Q: The target is the YwpF-like protein, with this sequence: MKTFKLISLQVVEEDGLKEIALDDGLIINKEDEYSNWLIEAYTDKSYTRYFSDALDQQKELVVQAVITKKENDPAAFVTRVSSIKELENHISVLLEGSLKRTKSDYAELLLDSLLQSGMEGDVLLNEFKTKMKSKPGLAAVKK

The starting minibinder is: SLLREVLAIVEKMSEKQYRKYAVKLYNRYAGVDDPDEDPEAYYLKVLAKRAINDGMPRSDFIFLIKLVVQ

Modelled complex:
Amino acid sequence: MKTFKLISLQVVEEDGLKEIALDDGLIINKEDEYSNWLIEAYTDKSYTRYFSDALDQQKELVVQAVITKKENDPAAFVTRVSSIKELENHISVLLEGSLKRTKSDYAELLLDSLLQSGMEGDVLLNEFKTKMKSKPGLAAVKK
Amino acid sequence: SLLREVLAIVEKMSEKQYRKYAVKLYNRYAGVDDPDEDPEAYYLKVLAKRAINDGMPRSDFIFLIKLVVQ
Repeated sequence: MKTFKLISLQVVEEDGLKEIALDDGLIINKEDEYSNWLIEAYTDKSYTRYFSDALDQQKELVVQAVITKKENDPAAFVTRVSSIKELENHISVLLEGSLKRTKSDYAELLLDSLLQSGMEGDVLLNEFKTKMKSKPGLAAVKK
Repeated sequence: SLLREVLAIVEKMSEKQYRKYAVKLYNRYAGVDDPDEDPEAYYLKVLAKRAINDGMPRSDFIFLIKLVVQ
């Protein structure tokens, strides 16, 4: 697993970006078979309703996160709220999801996944072409 | 792994024992500032800080470790 400092977090909404004011945060790449990412937002309790409503509705939240250093470009994630832990003075909100992919990003990740499964030659090429059309989740590509 | 070892220890604790243990964890890993060098120790430092400064209960501490190691 790899752990990163979460510097800033915004939720992409229809009318713009919603800033989530963080008191602390971190991002975890589990480096598991499913390429899951976990984002912890440690925020004021005033965010409880917002994230509870998203959890109850199983709402997809597209987020932008600046990771490690303030100068880095934001990365986008497709997430949902996994849990909300109420503490004495804050909440710990856990978002679970994956990097939002462009066509080229997906292609590289798909190819890497097929190679890790031991595919090669014509089998690799045919599976790559097929799955580039259907674009399944990368966890579903692994045996 | 470090997280699995801590999980096994904390699962056997009472809430009172956990509170004391969280202080020990924080003191042990307080100097870990780069998550790239020691990702598991950095995560434990963060969780221990939540336990000390914000009353994170043993059950939530266990839950958050399990999400990462399972």

A: All structures and binding effects discussed here are predicted by computer, not measured.

Q: What happens when binder Phe63 changes to Tyr?

A: Phe63, in helix 4, rests against target Ser83 and Lys85. Predicted binding is about the same, so the starting design remains the parent, the design on which changes are made. Tyr keeps both contacts, and its hydroxyl appears to add little.

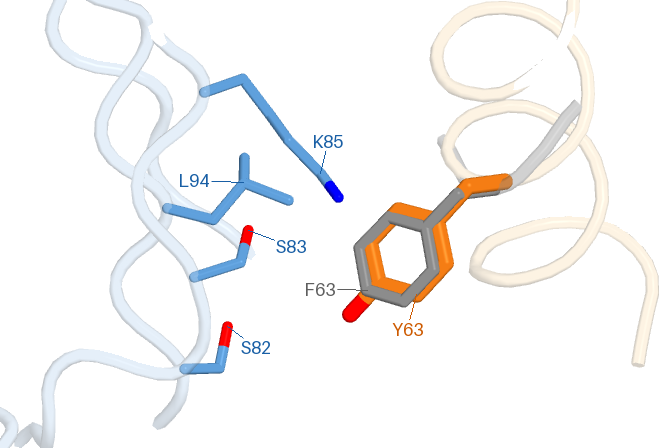
Binder Phe63 to Tyr near target Ser83 and Lys85, with the old side chain gray, the new one orange and target residues blue. Here and below, any dashes link polar atoms that lie close in one sampled model; a bond that most other predictions lack is treated as absent in the text.

Q: How about binder Arg50 to Lys?

A: From helix 3, Arg50 forms salt bridges with target Asp24 and Glu40 and touches target Tyr42 and Leu87. Predicted binding is essentially unchanged, and the parent stays. Lys still pairs with target Glu40 and touches target Tyr42, which may suffice even though both it and binder Lys49 lack bridges to target Asp24.

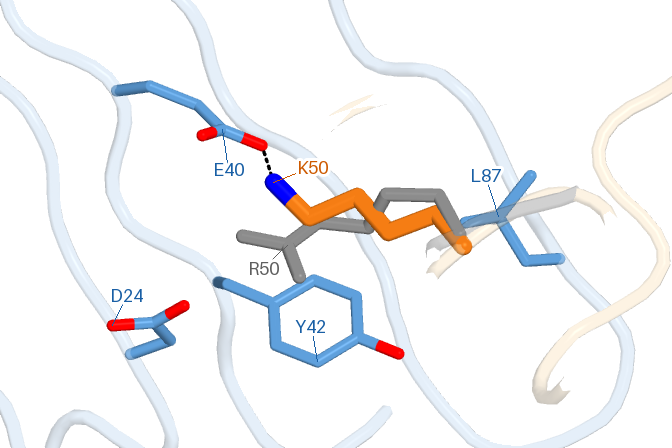
Binder Arg50 to Lys, with target Asp24, Glu40, Tyr42 and Leu87.

Q: And binder Arg50 to Gln?

A: This replaces the charge facing those two target acids with a neutral amide. Predicted binding is weaker, so Arg stays. Gln hydrogen-bonds to target Glu40 and touches target Tyr42, but forms no salt bridge. Since Lys is tolerated, positive charge is probably what this acidic patch favors.

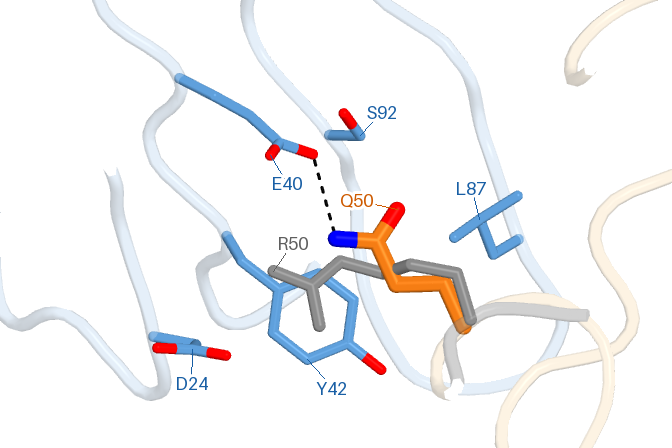
Binder Arg50 to Gln beside target Asp24, Glu40 and Tyr42.

Q: What does binder Gln70 to Tyr do?

A: Gln70, at the chain's end, only grazes target Lys30. The variant's predicted binding is weaker, and it is dropped. Tyr gains a backbone hydrogen bond to that lysine, but contacts elsewhere with target Met1, Asp24 and Leu87 are lost, perhaps outweighing it.

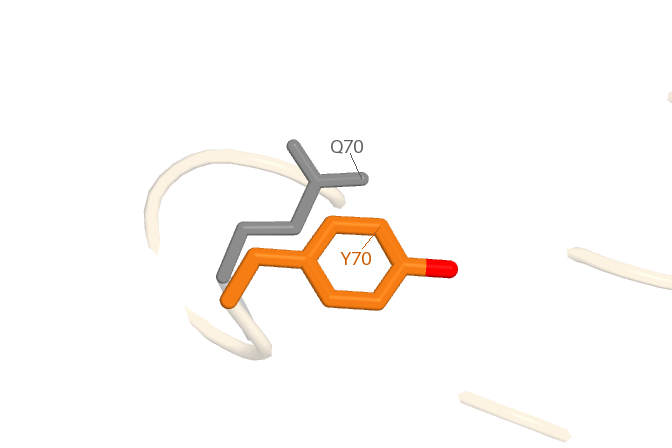
Binder Gln70 to Tyr, with no target residue close enough to draw.

Q: What if binder Pro35 to Ile, Phe63 to Leu and Gln70 to Glu come together?

A: Pro35, in a loop, lies against target Thr3, Phe4 and Lys5; Phe63 meets target Ser83 and Lys85, and Gln70 skims target Lys30. Predicted binding is much weaker, and none is kept. Ile and Glu roughly preserve the old contacts, but Leu hardly reaches target Lys85, and other contacts with target Met1, Lys2 and Lys5 disappear. Losing the aromatic ring may matter, though no change is isolated.

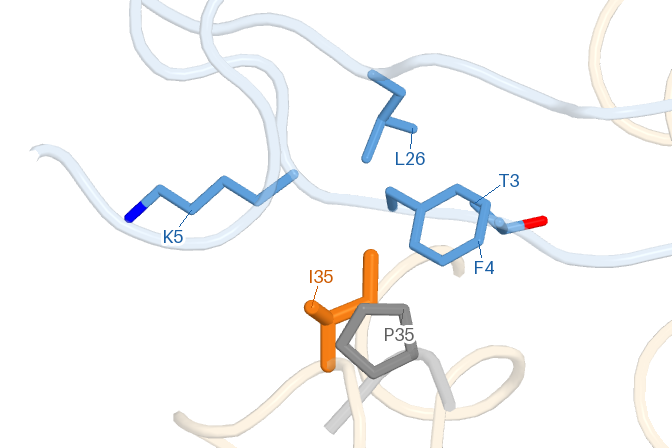
Binder Pro35 to Ile, with target Thr3, Phe4, Lys5 and Leu26.

Q: How does binder Asp60 to Asn fare?

A: Asp60, in helix 4, makes a salt bridge with target Lys85. Predicted binding becomes much weaker, so the parent stands. Asn still touches the lysine, but is similar in shape and uncharged, which points to the lost ion pair as a likely cost.

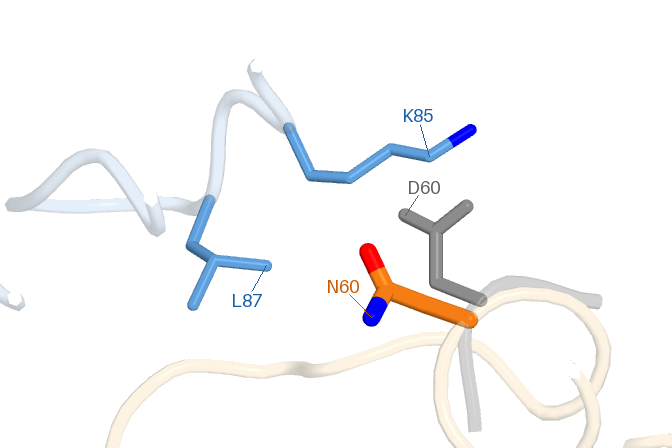
Binder Asp60 to Asn near target Lys85 and Leu87.

Q: What about binder Asp36 to Glu?

A: This loop residue only brushes target Thr3 and Phe4. Predicted binding is stronger, and the variant becomes the parent. Glu settles against target Phe4, hydrogen-bonds to target Thr68 and makes a backbone-to-backbone hydrogen bond with target Thr3. A better-seated loop plausibly explains the gain, despite binder Lys49 losing its salt bridge.

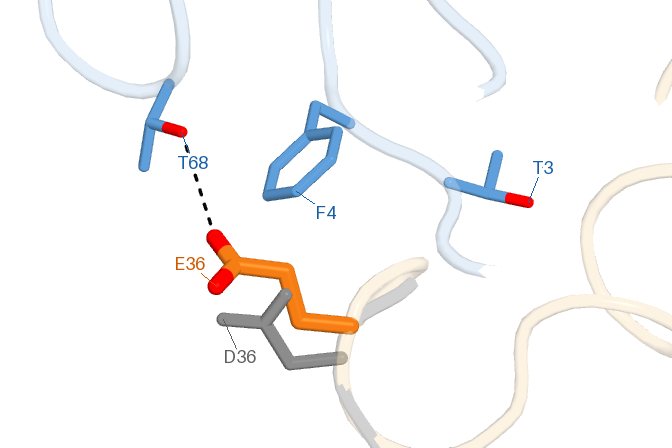
Binder Asp36 to Glu, with target Thr3, Phe4 and Thr68.

Q: What does binder Asp60 to Asn do in this new parent?

A: Asp60 still pairs with target Lys85 here. Again predicted binding is weaker, and Asn is not kept. It touches the lysine without a salt bridge, supporting the earlier inference, although several contacts elsewhere also shift.

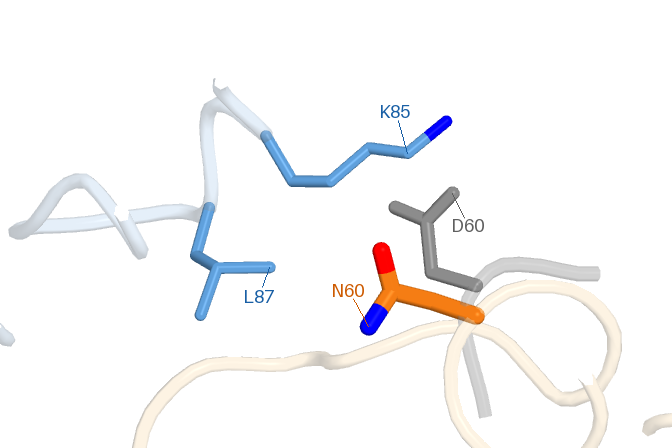
Binder Asp60 to Asn beside target Lys85 and Leu87.

Q: And binder Asp54 to Arg?

A: Asp54, in helix 3, hydrogen-bonds to target Tyr42 and His90 and to the target backbone from Glu88 to His90. Predicted binding is far weaker, leaving the parent in place. The binder cannot be placed reliably, so new contacts are unknown. A long, positive side chain probably fits poorly where a small carboxylate accepts hydrogen bonds.

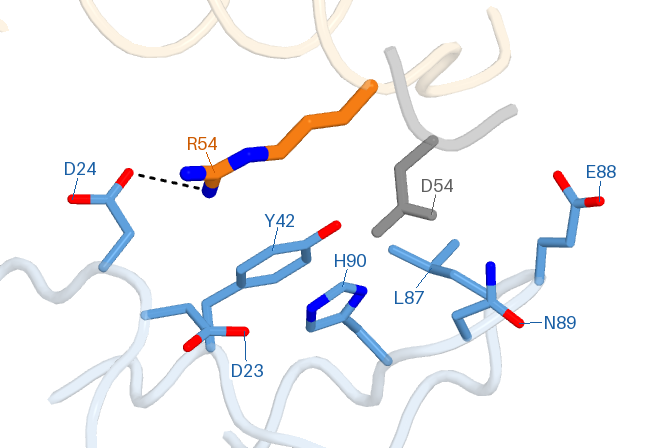
Binder Asp54 to Arg near target Tyr42, Glu88, Asn89 and His90.

Q: What comes of binder Leu3 to Lys?

A: Leu3, in helix 1, sits against target Met1. With Lys, predicted binding is much weaker, so Leu remains. Lys scarcely reaches target Met1 and Thr3, and binder Asp33 and Pro35 lose contacts too. A charged group seems a poor partner for the greasy methionine.

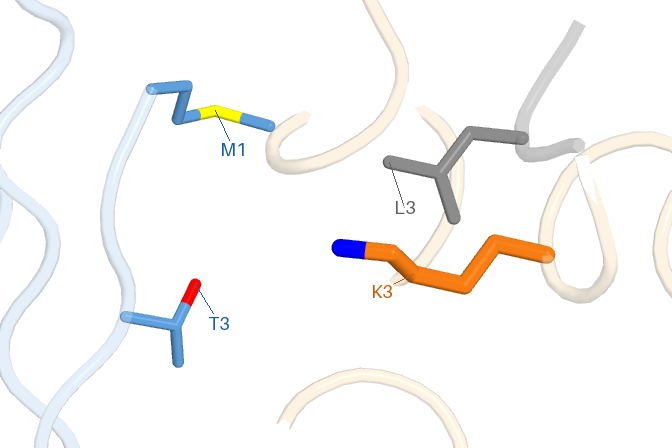
Binder Leu3 to Lys, with target Met1 and Thr3.

Q: How about combining binder Pro35 to Tyr, Glu40 to Gln and Asp54 to His?

A: Pro35 covers target Thr3 to Lys5, binder Glu40 in helix 3 touches target Met1, and Asp54 holds the hydrogen bonds around target His90. Predicted binding is far weaker, and the variant is discarded. No dependable bound arrangement emerges. Losing Asp54 is a plausible cause, but the other changes may contribute.

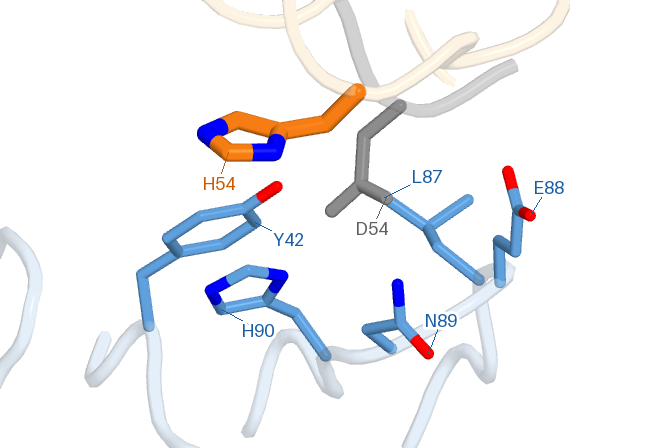
Binder Asp54 to His beside target Tyr42 and Leu87 through His90.

Q: What about binder Asp54 to Thr alone?

A: This puts a small, neutral, polar residue into the same network. Predicted binding is again far weaker, so Asp stays. The binder's placement is uncertain here too. With both Arg and Thr faring poorly, the site appears to need Asp's charge, its geometry or both.

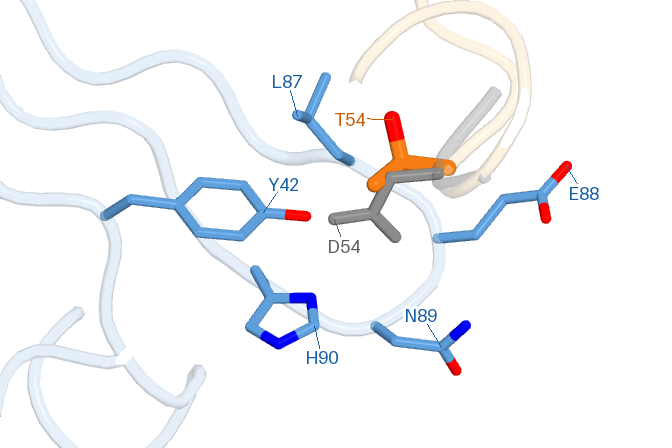
Binder Asp54 to Thr, laid onto the parent's pose, with target Tyr42 and Leu87 through His90.

Q: What happens with binder Pro35 to Glu, Asp60 to Ile and Leu67 to Ala?

A: Pro35 lies along target Thr3 to Lys5, and Asp60 pairs with target Lys85. Leu67, in helix 4, touches target Leu94 and makes a backbone hydrogen bond to target Lys30. Predicted binding is stronger, and all three changes enter the parent.

Glu35 keeps the loop's contacts and adds a hydrogen bond to the backbone of target Lys5. Ile60 leans on target Lys85, and Ala67 retains only the backbone bond. Binder Phe63 and Leu64 now reach target Leu94, and binder Val46 meets target Leu26, while binder Glu36 loses its hydrogen bonds. The salt bridge is apparently replaceable: Ile may suit the lysine's hydrocarbon stem better than Asn does. Still, no single change can be credited.

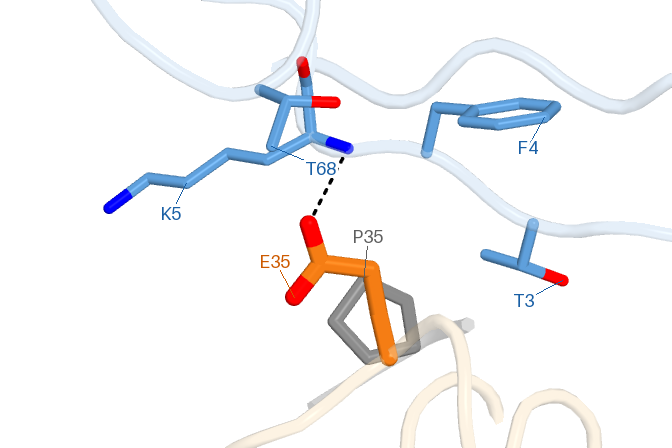
Binder Pro35 to Glu, with target Thr3, Phe4, Lys5 and Thr68.

Q: And binder Tyr42 to Glu, Val46 to Ala and Val68 to Leu?

A: Binder Tyr42 and Val46, in helix 3, both touch target Leu26; Val68, in helix 4, meets target Met1 and Ile28. Predicted binding comes out weaker, so the parent is retained. Glu42 has no stable contact, Ala46 hardly reaches target Leu26, and Leu68 touches target Met1 and Leu38. The binder shifts, bringing its Asp54 near the like-charged target Asp24. Poorer hydrophobic cover and repulsion could both contribute.

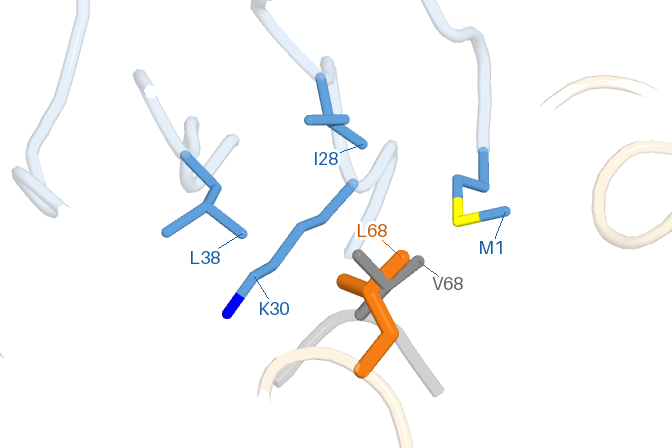
Binder Val68 to Leu among target Met1, Ile28, Lys30 and Leu38.

Q: What does changing binder Glu35 to Pro do?

A: Glu35 touches target Thr3 to Lys5 and hydrogen-bonds to that lysine's backbone. With Pro restored, predicted binding is stronger, making this the parent. Pro touches the same residues without the hydrogen bond, so its rigid ring may help by steadying the loop. The earlier three-change gain therefore probably comes from Ile60, Ala67 or both.

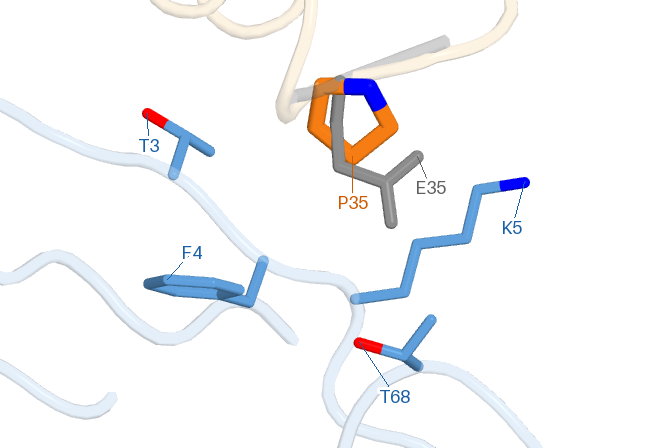
Binder Glu35 to Pro beside target Thr3, Phe4, Lys5 and Thr68.

Q: How do binder Pro35 to Thr, Met56 to Val and Ala67 to Glu fare together?

A: Pro35 rests on target Thr3 to Lys5, loop residue Met56 touches target Leu87, and Ala67 has its backbone bond to target Lys30. Predicted binding is weaker, and none carries forward. Val and Glu keep those contacts, and Glu adds target Leu94, but Thr has no lasting contact and binder Asp33 and Glu36 lose theirs. A loosened loop is a reasonable, though unisolated, explanation.

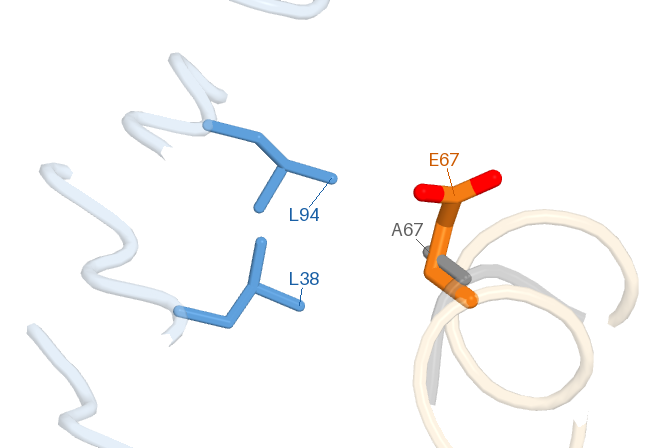
Binder Ala67 to Glu near target Leu38 and Leu94.

Q: What about binder Glu36 to Met?

A: In this parent, Glu36 simply rests against target Phe4. Predicted binding is about the same, so Glu stays. Met makes the same contact, suggesting that the charge is dispensable.

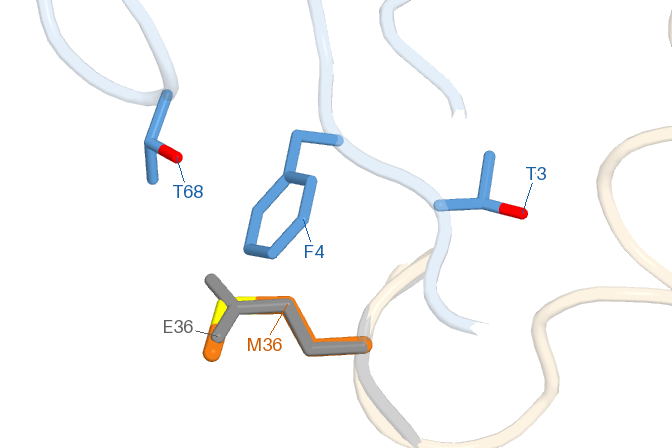
Binder Glu36 to Met, with target Thr3, Phe4 and Thr68.

Q: And binder Glu36 to Thr?

A: This shortens the side chain facing target Phe4. Predicted binding is essentially unchanged, and the parent is kept. Thr also reaches that ring, so the contact, which Asp hardly makes, seems to matter more than length.

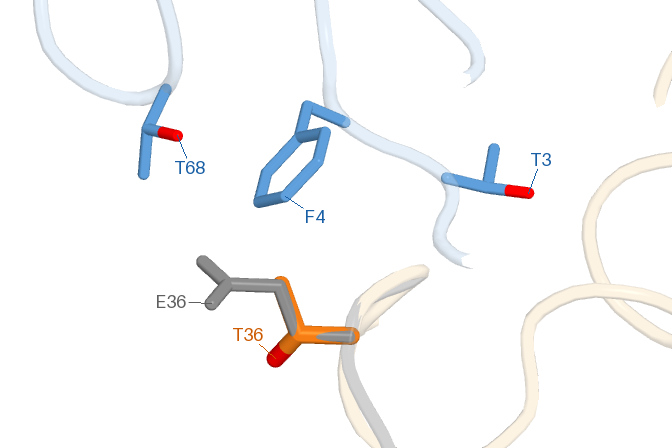
Binder Glu36 to Thr beside target Thr3, Phe4 and Thr68.

Q: Which design ranks best overall?

A: The one carrying Asp36 to Glu, Asp60 to Ile and Leu67 to Ala. Its predicted binding is much stronger than the starting design's, and its interface is modelled with confidence. Its sequence is: SLLREVLAIVEKMSEKQYRKYAVKLYNRYAGVDDPEEDPEAYYLKVLAKRAINDGMPRSIFIFLIKAVVQ

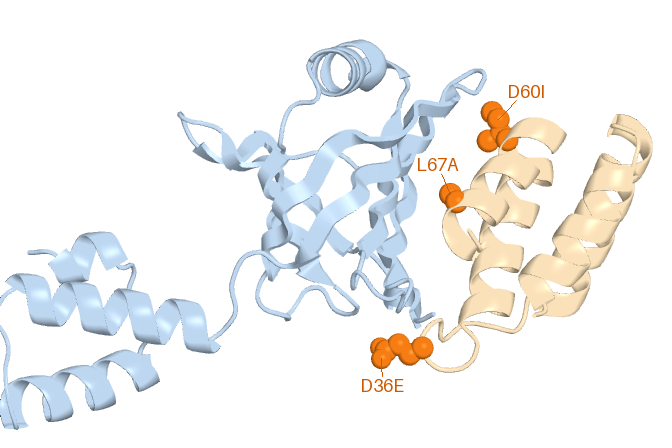
The final complex, with the target pale blue, the binder pale orange and side chains that differ from the start as orange spheres.

Q: What does this target want from a binder?

A: The predictions favor two polar anchors on the binder: Asp54, hydrogen-bonding to target Tyr42, and Arg or Lys at 50, facing target Glu40. They also favor hydrophobic cover, with binder Leu3 on target Met1 and, less certainly, binder Tyr42 and Val46 on target Leu26 and an aromatic residue at 63 beside target Lys85.

In the binder's loop, they favor Pro at 35 and a residue at 36 that reaches target Phe4, whether Glu, Met or Thr. At binder position 60, Asp outranks Asn, while Ile does well alongside Ala67. They argue against replacing binder Asp54, neutralizing position 50, or putting Lys at 3 or Asn at 60.